The starting design was a 65-residue minibinder directed at a Velvet domain-containing protein from Coleophoma.

Target sequence: MLGLAVQPPVRARPGMALYPPPVATLSSNVDMFDELSRIWVVATLVQHNGDVVADRVTGSLSDSAHPMPRALSTHREQAYFCFPNLVIRCPGTYRLRITMMRMDNASHTASPVRVEEQVETVTITVADVECRQPKMTSAERSYLRALRSDGLNIPSPS

Starting binder: MDKFLEKIIEMAEELYKQFEEIMKKLKKSSGKPKDDIEEYVRSAVEVLLERFDRELKELMRKERK

Folding the sequences together gives this model.
């Protein structure tokens, strides 16, 4: 099951990287490394009405499943996905839609790639004014700290 | 937006072929340490994701209309 362990900020400025970066998680019994490598995600920027506004976001829009570090491992969360360095260029009200795909050709299906799940983040209000960021929850901070300790390169807030 | 999602799937199917070629080569390279194989697979996936990301941005630009 696809979830969000770290939400993007509810308020952002155009042209500045989103902090915290969104972190999605996969709660499933995936024990084999090659199965994780077959699970990819893509992030798309959508307006409140559902319209995709792809040219308004830059950064790394895709990731593959990374093994959960042992400091965060539970029997439910087996992998994580991170979208660092996302930048929304235009003021507006958005959500990020994260689509999980599995690349599985175990049978002779018509398509070896299947969309398994989609989730949407909290609403991000982007405005061209100085805004105070709500503090991350203690759970979110612990998540990012553990990921950084495992070697994930997540920029610090500016 | 079923058509947008269909195009994303088509792009992923093309990269799937390249991923399977990599996995076949790794299975022929028996005897290598598991950690080295996993690092090689991770690096190869990163390259494929960079290509996917570029194609996704191009697709999103075309689908604005």
């Amino acid at each position: 099951m696809l979830g969000l362990a770290v939400q993007p900020p509810v308020r952002a400025r155009p042209g500045m990287a989103l902090y915290p970066p969104p972190v999605a998680t996969l709660s499933s019994n995936v024990d084999m490394f090659d199965e994780l490598s077959r699970i990819w995600v893509v992030a798309t920027l959508v307006q409140h009405n559902g319209d995709v506004v792809a040219d308004r976001v830059t950064g790394s829009l895709s990731d593959s499943a990374h093994p959960m570090p042992r400091a965060l491992s539970t029997h439910r969360e087996q992998a994580y996905f991170c979208f660092p360095n996302l930048v929304i260029r235009c003021p507006g009200t958005y959500r990020l839609r994260i689509t999980m795909m599995r690349m599985d050709n175990a049978s002779h299906t018509a398509s070896p790639v299947r969309v398994e799940e989609q989730v949407e983040t909290v609403t991000i209000t982007v405005a061209d004014v100085e805004c105070r960021q709500p503090k991350m929850t203690s759970a979110e901070r612990s998540y990012l700290r553990a990921l950084r300790s495992d070697g994930l390169n997540i920029p610090s807030p500016s | 937006m079923d058509k947008f999602l269909e195009k994303i799937i088509e792009m992923a199917e093309e990269l799937y072929k390249q991923f399977e070629e990599i996995m076949k080569k790794l299975k022929k390279s028996s005897g290598k340490p598991k950690d080295d194989i996993e690092e090689y697979v991770r690096s190869a996936v990163e390259v494929l994701l960079e290509r996917f990301d570029r194609e996704l941005k191009e697709l999103m630009r075309k689908e604005r209309k």

Every structure here was computed, and every verdict on binding is a prediction drawn from a modeled interface, not a measurement.

The binder laid two helices across the target's strands and neighboring loops. On helix 1, F4 rested against target T44 and V52, while L5, I9 and A12 covered target V113 and V115, and E20 formed a salt bridge with target R38. Binder L15 joined V45, L48, L49 and F52 of helix 2 around target W40. Farther along helix 2, D53 and K57 hydrogen-bonded to the backbone of the target's G59–L61 loop. Each round below mutated the parent sequence, meaning the best binder found up to that point.

## Round 1: D53N

D53N was predicted to be neutral. The aspartate on helix 2 had hydrogen-bonded to the backbone of target L61, and asparagine kept that bond while adding one to the backbone of target G59. The negative charge therefore seemed dispensable when a similarly sized polar group replaced it. The starting design remained the parent sequence.

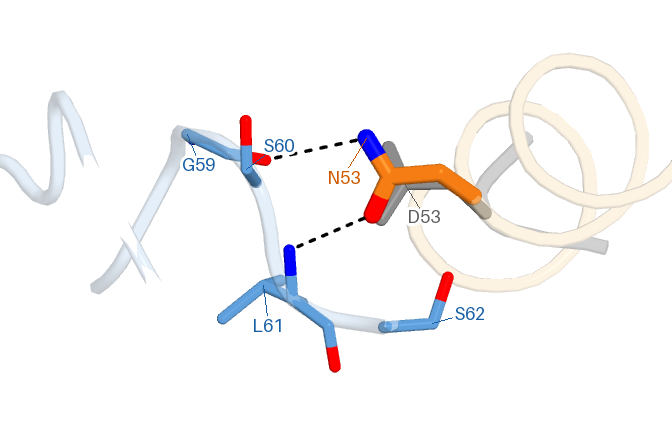
Binder mutation D53N, with the old side chain in gray, the new one in orange, and target G59, S60, L61 and S62 in blue. The close-ups each come from a single predicted structure, whose polar contacts are dashed; a bond that most other predictions lack is treated as absent in the text.

## Round 2: D53L

D53L ranked far worse and was dropped. The variant could not be placed reliably on the target, so its contacts were unknown. Leucine's side chain cannot hydrogen-bond to the backbone of target L61 as aspartate and asparagine did, which suggested that this loop needed a polar partner.

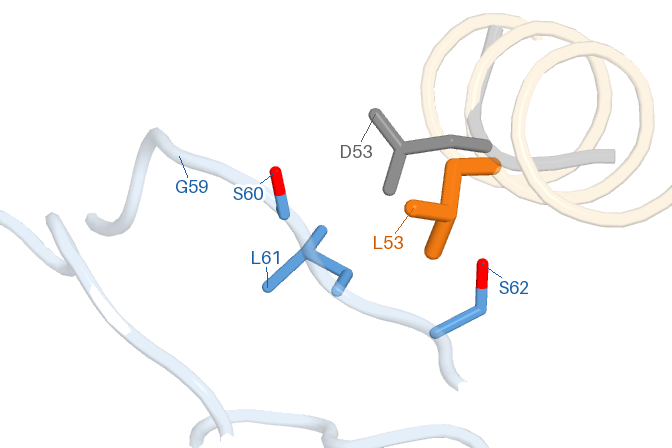
D53L, with the variant laid onto the parent's pose beside target G59, S60, L61 and S62.

## Round 3: E20I

E20I was predicted to weaken binding and was not kept. On helix 1, the salt bridge to target R38 gave way to packing against target N105. A nonpolar contact with that polar loop residue was probably poor compensation for the lost charge pair.

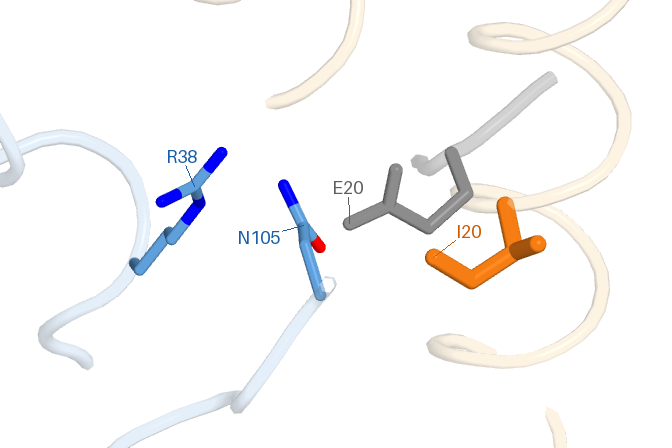
E20I shown with target R38 and N105.

## Round 4: F52L

F52L was predicted to strengthen binding, and this variant became the parent sequence. Phenylalanine on helix 2 had pressed against target W40, V42 and S62, whereas leucine only grazed the last two. However, target S62 gained packing from binder L49, and both its backbone and side chain formed hydrogen bonds with binder D53. The smaller residue may have let the helix settle more closely against that strand.

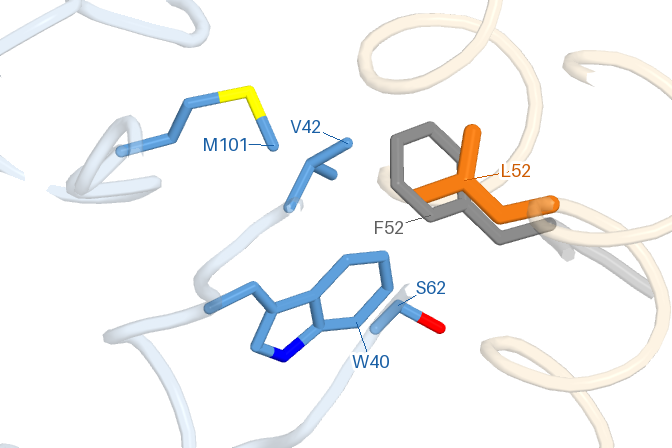
F52L among target W40, V42, S62 and M101.

## Round 5: R64K

R64K left the ranking essentially unchanged and was not adopted. In the parent, this arginine in the binder's C-terminal tail made only glancing contact with target D55. Lysine lay against that aspartate but also approached the like-charged target R89, so attraction and repulsion may have offset each other.

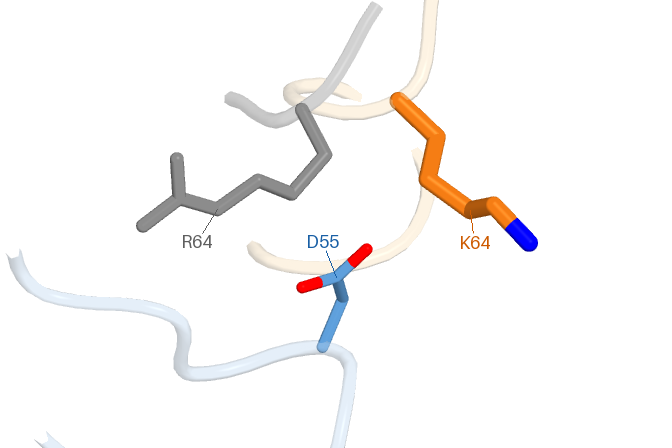
R64K near target D55, with the old binder laid onto the new pose.

## Round 6: E38R

The charge reversal E38R was predicted to be neutral, and the parent stood. Both side chains reached from helix 2 to target F33. Their aliphatic stems could plausibly serve equally well against an aromatic ring, whatever the charge at the tip.

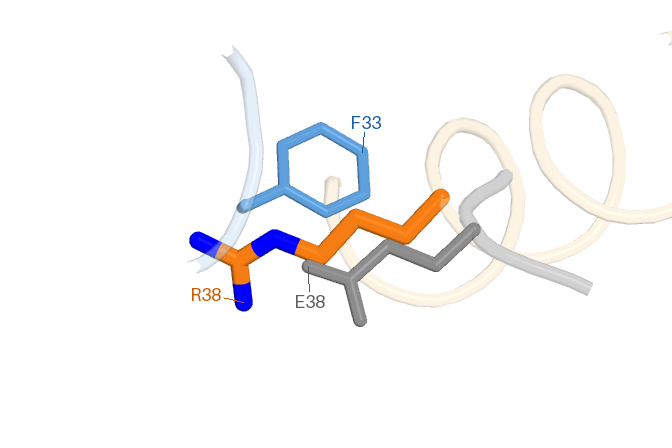
E38R beside target F33.

## Round 7: L49N

With L49N, the design was predicted to bind worse, so leucine stayed. From helix 2, leucine had contacted target W40, S62, D63 and S64. Asparagine hydrogen-bonded to target S62 and D63 but gave up the other two residues, and binder D53 lost its bond to the backbone of target S62. The new polar bonds apparently did not repay the loss of nonpolar cover beside the tryptophan.

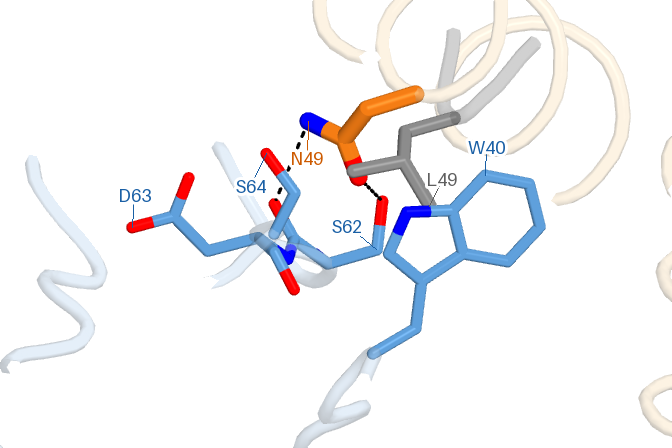
L49N with target W40, S62, D63 and S64.

## Round 8: L15F

L15F ranked worse and was discarded. Both residues on helix 1 lay against target W40, and binder L52 even gained a contact with that tryptophan. The contacts did not explain the decline, although a rigid ring may have been harder to fit into this cluster.

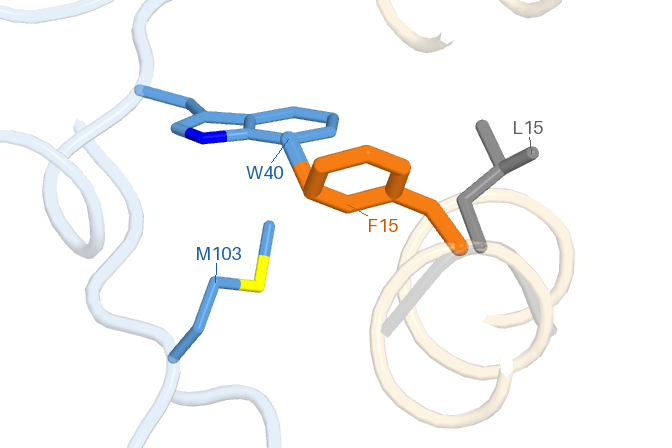
L15F next to target W40 and M103.

## Round 9: K57R

K57R made no appreciable difference to predicted binding, and lysine was retained. Arginine preserved the hydrogen bond from helix 2 to the backbone of target G59, though it lost lysine's contact with target L61. Either long, basic side chain seemed an adequate hydrogen-bond donor for this loop.

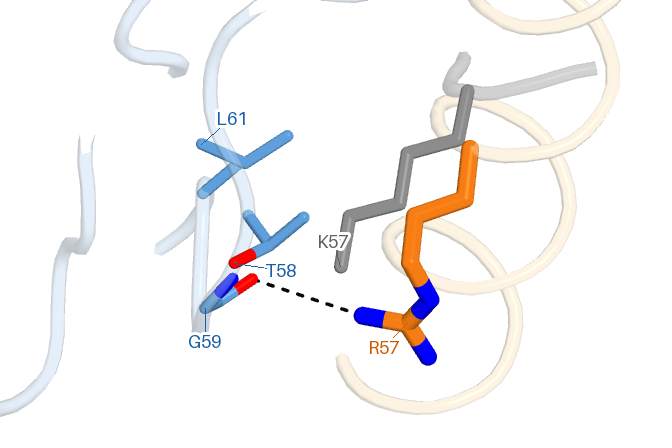
K57R alongside target T58, G59 and L61.

## Round 10: E13A

E13A ranked about level with the parent and was not carried forward. Glutamate on helix 1 had touched target P112 and V113, while alanine reached only the proline. Most of the glutamate side chain thus appeared to contribute little.

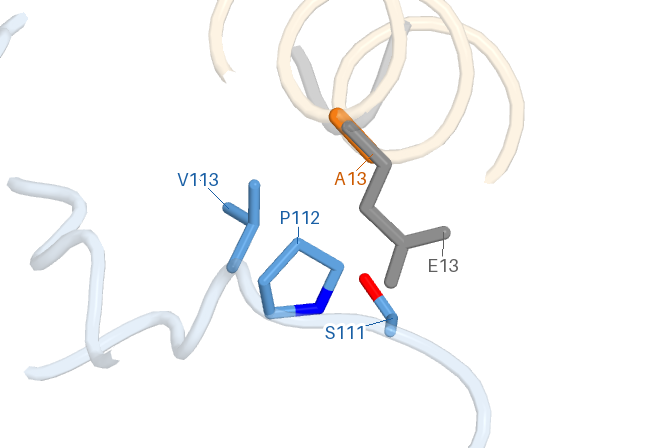
E13A with target S111, P112 and V113.

## Round 11: R64V

R64V was predicted to be neutral, leaving the parent in place. Valine sat against target D55, which arginine had only brushed. Elsewhere, binder E20 gained a hydrogen bond to target N105 and binder L49 lost contact with target S62. With arginine, lysine and valine ranking alike, position 64 did not seem to need a positive charge.

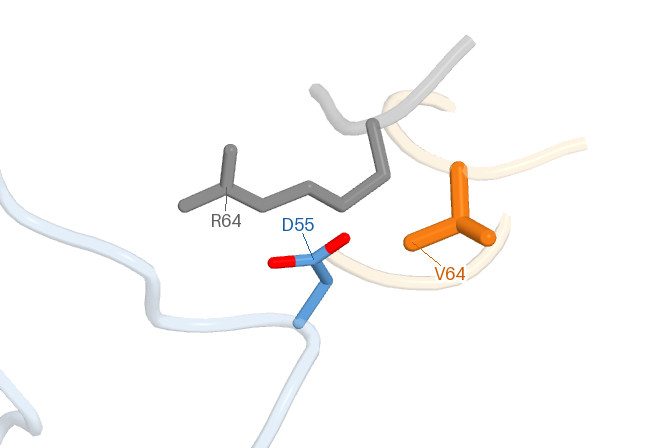
R64V beside target D55, with the earlier binder superimposed on the new pose.

## Round 12: F4R

F4R was predicted to be strongly deleterious and was rejected. Phenylalanine near the start of helix 1 had covered target T44 and V52, and no dependable bound arrangement emerged with arginine. A likely reading was that a charged group could not replace a hydrophobic anchor on this largely nonpolar patch.

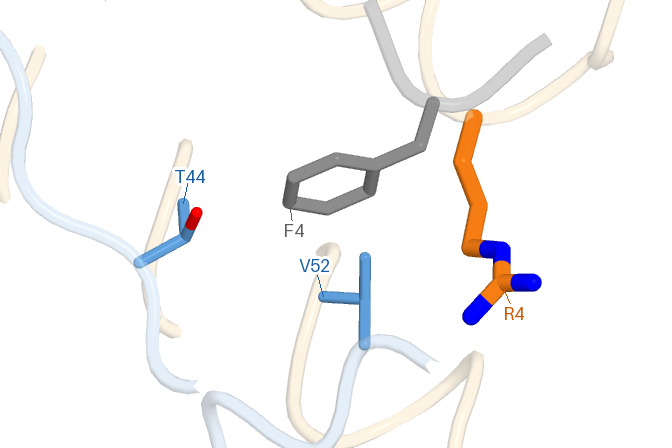
F4R at target T44 and V52, with the variant overlaid on the parent's pose.

## Round 13: E13W

E13W was predicted to weaken binding and was set aside. Tryptophan kept the contacts with target P112 and V113 and added target N105, but other contacts along helix 1 shifted. Binder A12 traded target V113 for target W40, and target R38 lost both its packing with binder F19 and its salt bridge with binder E20. Since alanine had been tolerated, excess bulk was a likelier cause than the missing glutamate.

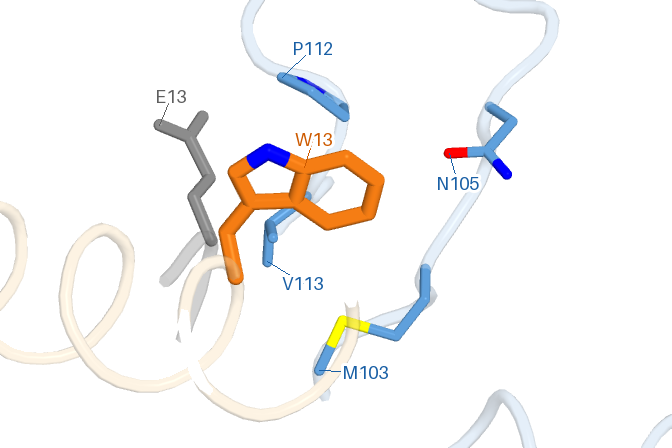
E13W among target M103, N105, P112 and V113.

## Round 14: L49V

L49V ranked about the same as the parent, which was kept. Valine preserved the packing against target W40, S62, D63 and S64, along with the hydrogen bond from its own backbone to target S62. Set against the asparagine result, this suggested that nonpolar character mattered more here than leucine's full length.

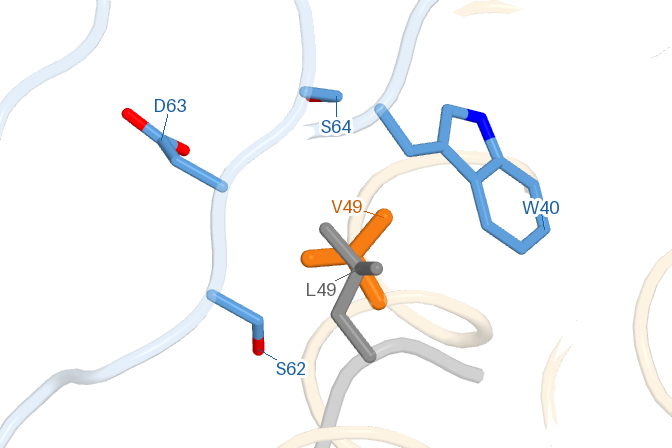
L49V facing target W40, S62, D63 and S64.

## Round 15: M60A

M60A was predicted to be beneficial and joined F52L in the parent sequence. Near the end of helix 2, methionine had reached target T44 and A54, whereas alanine sat against target A54 and D55. A methyl group may have fitted this short target helix more easily than a long, flexible side chain.

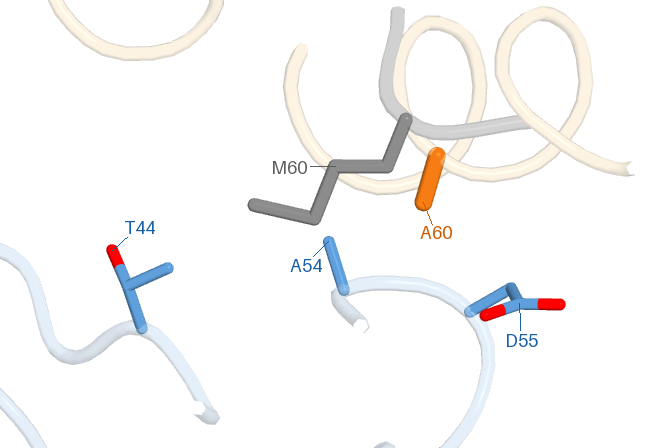
M60A with target T44, A54 and D55.

## Round 16: L49I

The L49I variant was predicted to bind better and became the new parent sequence. Isoleucine kept leucine's contacts and added packing against target S62, which the outgoing parent lacked. On helix 1, A12 gained contact with target M103, and Y16 both touched target N105 and hydrogen-bonded to its backbone. Binder D53 lost its bond to the side chain of target S62. Isoleucine branches like valine but is as large as leucine, a combination that may have seated both helices better, though valine had been tried in a different parent.

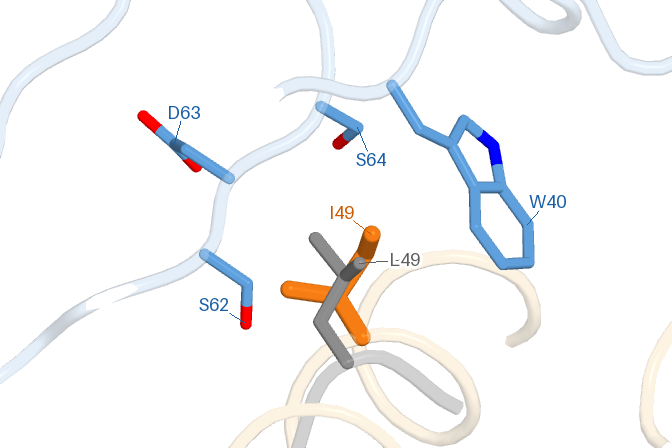
L49I against target W40, S62, D63 and S64.

## Round 17: E50K

E50K was predicted to be neutral and was not taken up. Neither residue at this helix 2 position made lasting contact with the target, which probably explained the tolerance for a reversed charge. A salt bridge appeared between binder R64 and target D55 without improving the ranking.

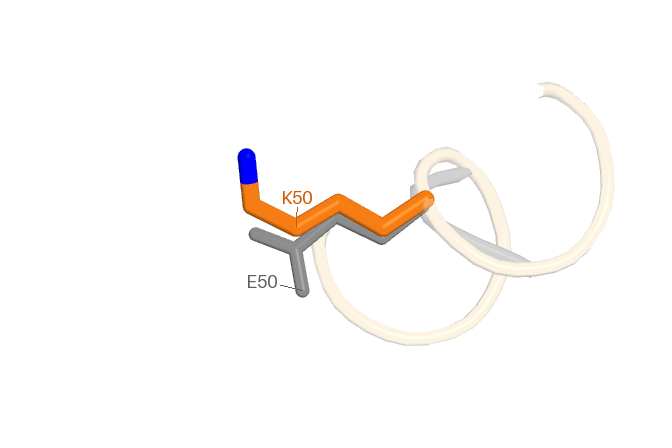
E50K, with no target residue close enough to be drawn.

## Round 18: L52F

The reversion L52F ranked worse, so leucine was retained. Leucine had touched only target S62, while phenylalanine also reached target W40 and M101. Meanwhile, binder F19 lost its contacts with target R38, W40 and M103. The larger ring seemed to gain local packing at the expense of other binder residues, consistent with round 4.

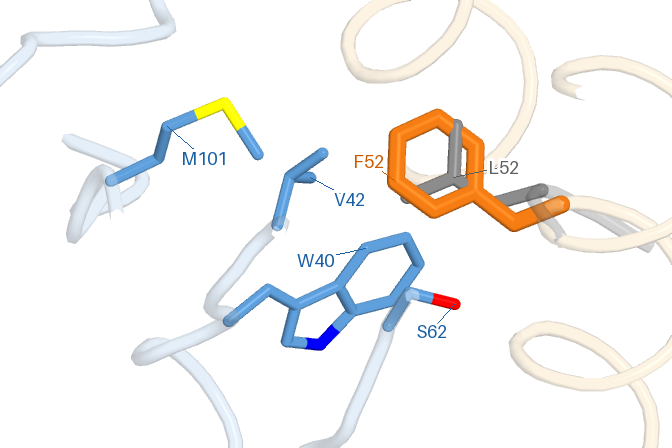
L52F surrounded by target W40, V42, S62 and M101.

## The resulting design and the target's preferences

The best design carried L49I/F52L/M60A. It ranked far better than the starting design, and its interface was predicted with confidence.

Final binder: MDKFLEKIIEMAEELYKQFEEIMKKLKKSSGKPKDDIEEYVRSAVEVLIERLDRELKELARKERK

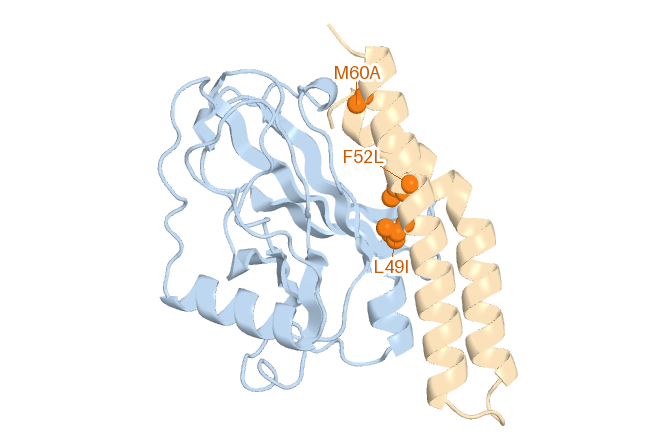
The whole final complex, with the target in pale blue, the binder in pale orange, and side chains that differ from the start as orange spheres.

The predictions favored a hydrophobic binder face with well-placed polar partners at its edges. Binder L15, F19, V45, L48 and I49 surrounded target W40, and binder F4 covered target T44, V52 and A54. Binder L5, I8, I9, A12 and Y16 lined the surface around target M101, M103, V113 and V115, although those binder positions were never varied. Among the polar positions, the models favored aspartate or asparagine at 53 and lysine or arginine at 57 for the target's G59–L61 backbone, and glutamate at 20 opposite target R38.

Fit appeared to count for more than size. The preferred binder residues were isoleucine at 49, leucine over phenylalanine at 15 and 52, and alanine over methionine at 60. Positions 38, 50 and 64 tolerated the substitutions tried, and 13 accepted alanine. The predictions argued against tryptophan at 13, asparagine at 49 and isoleucine at 20, and most strongly against a charged arginine in place of F4 or a nonpolar leucine in place of D53.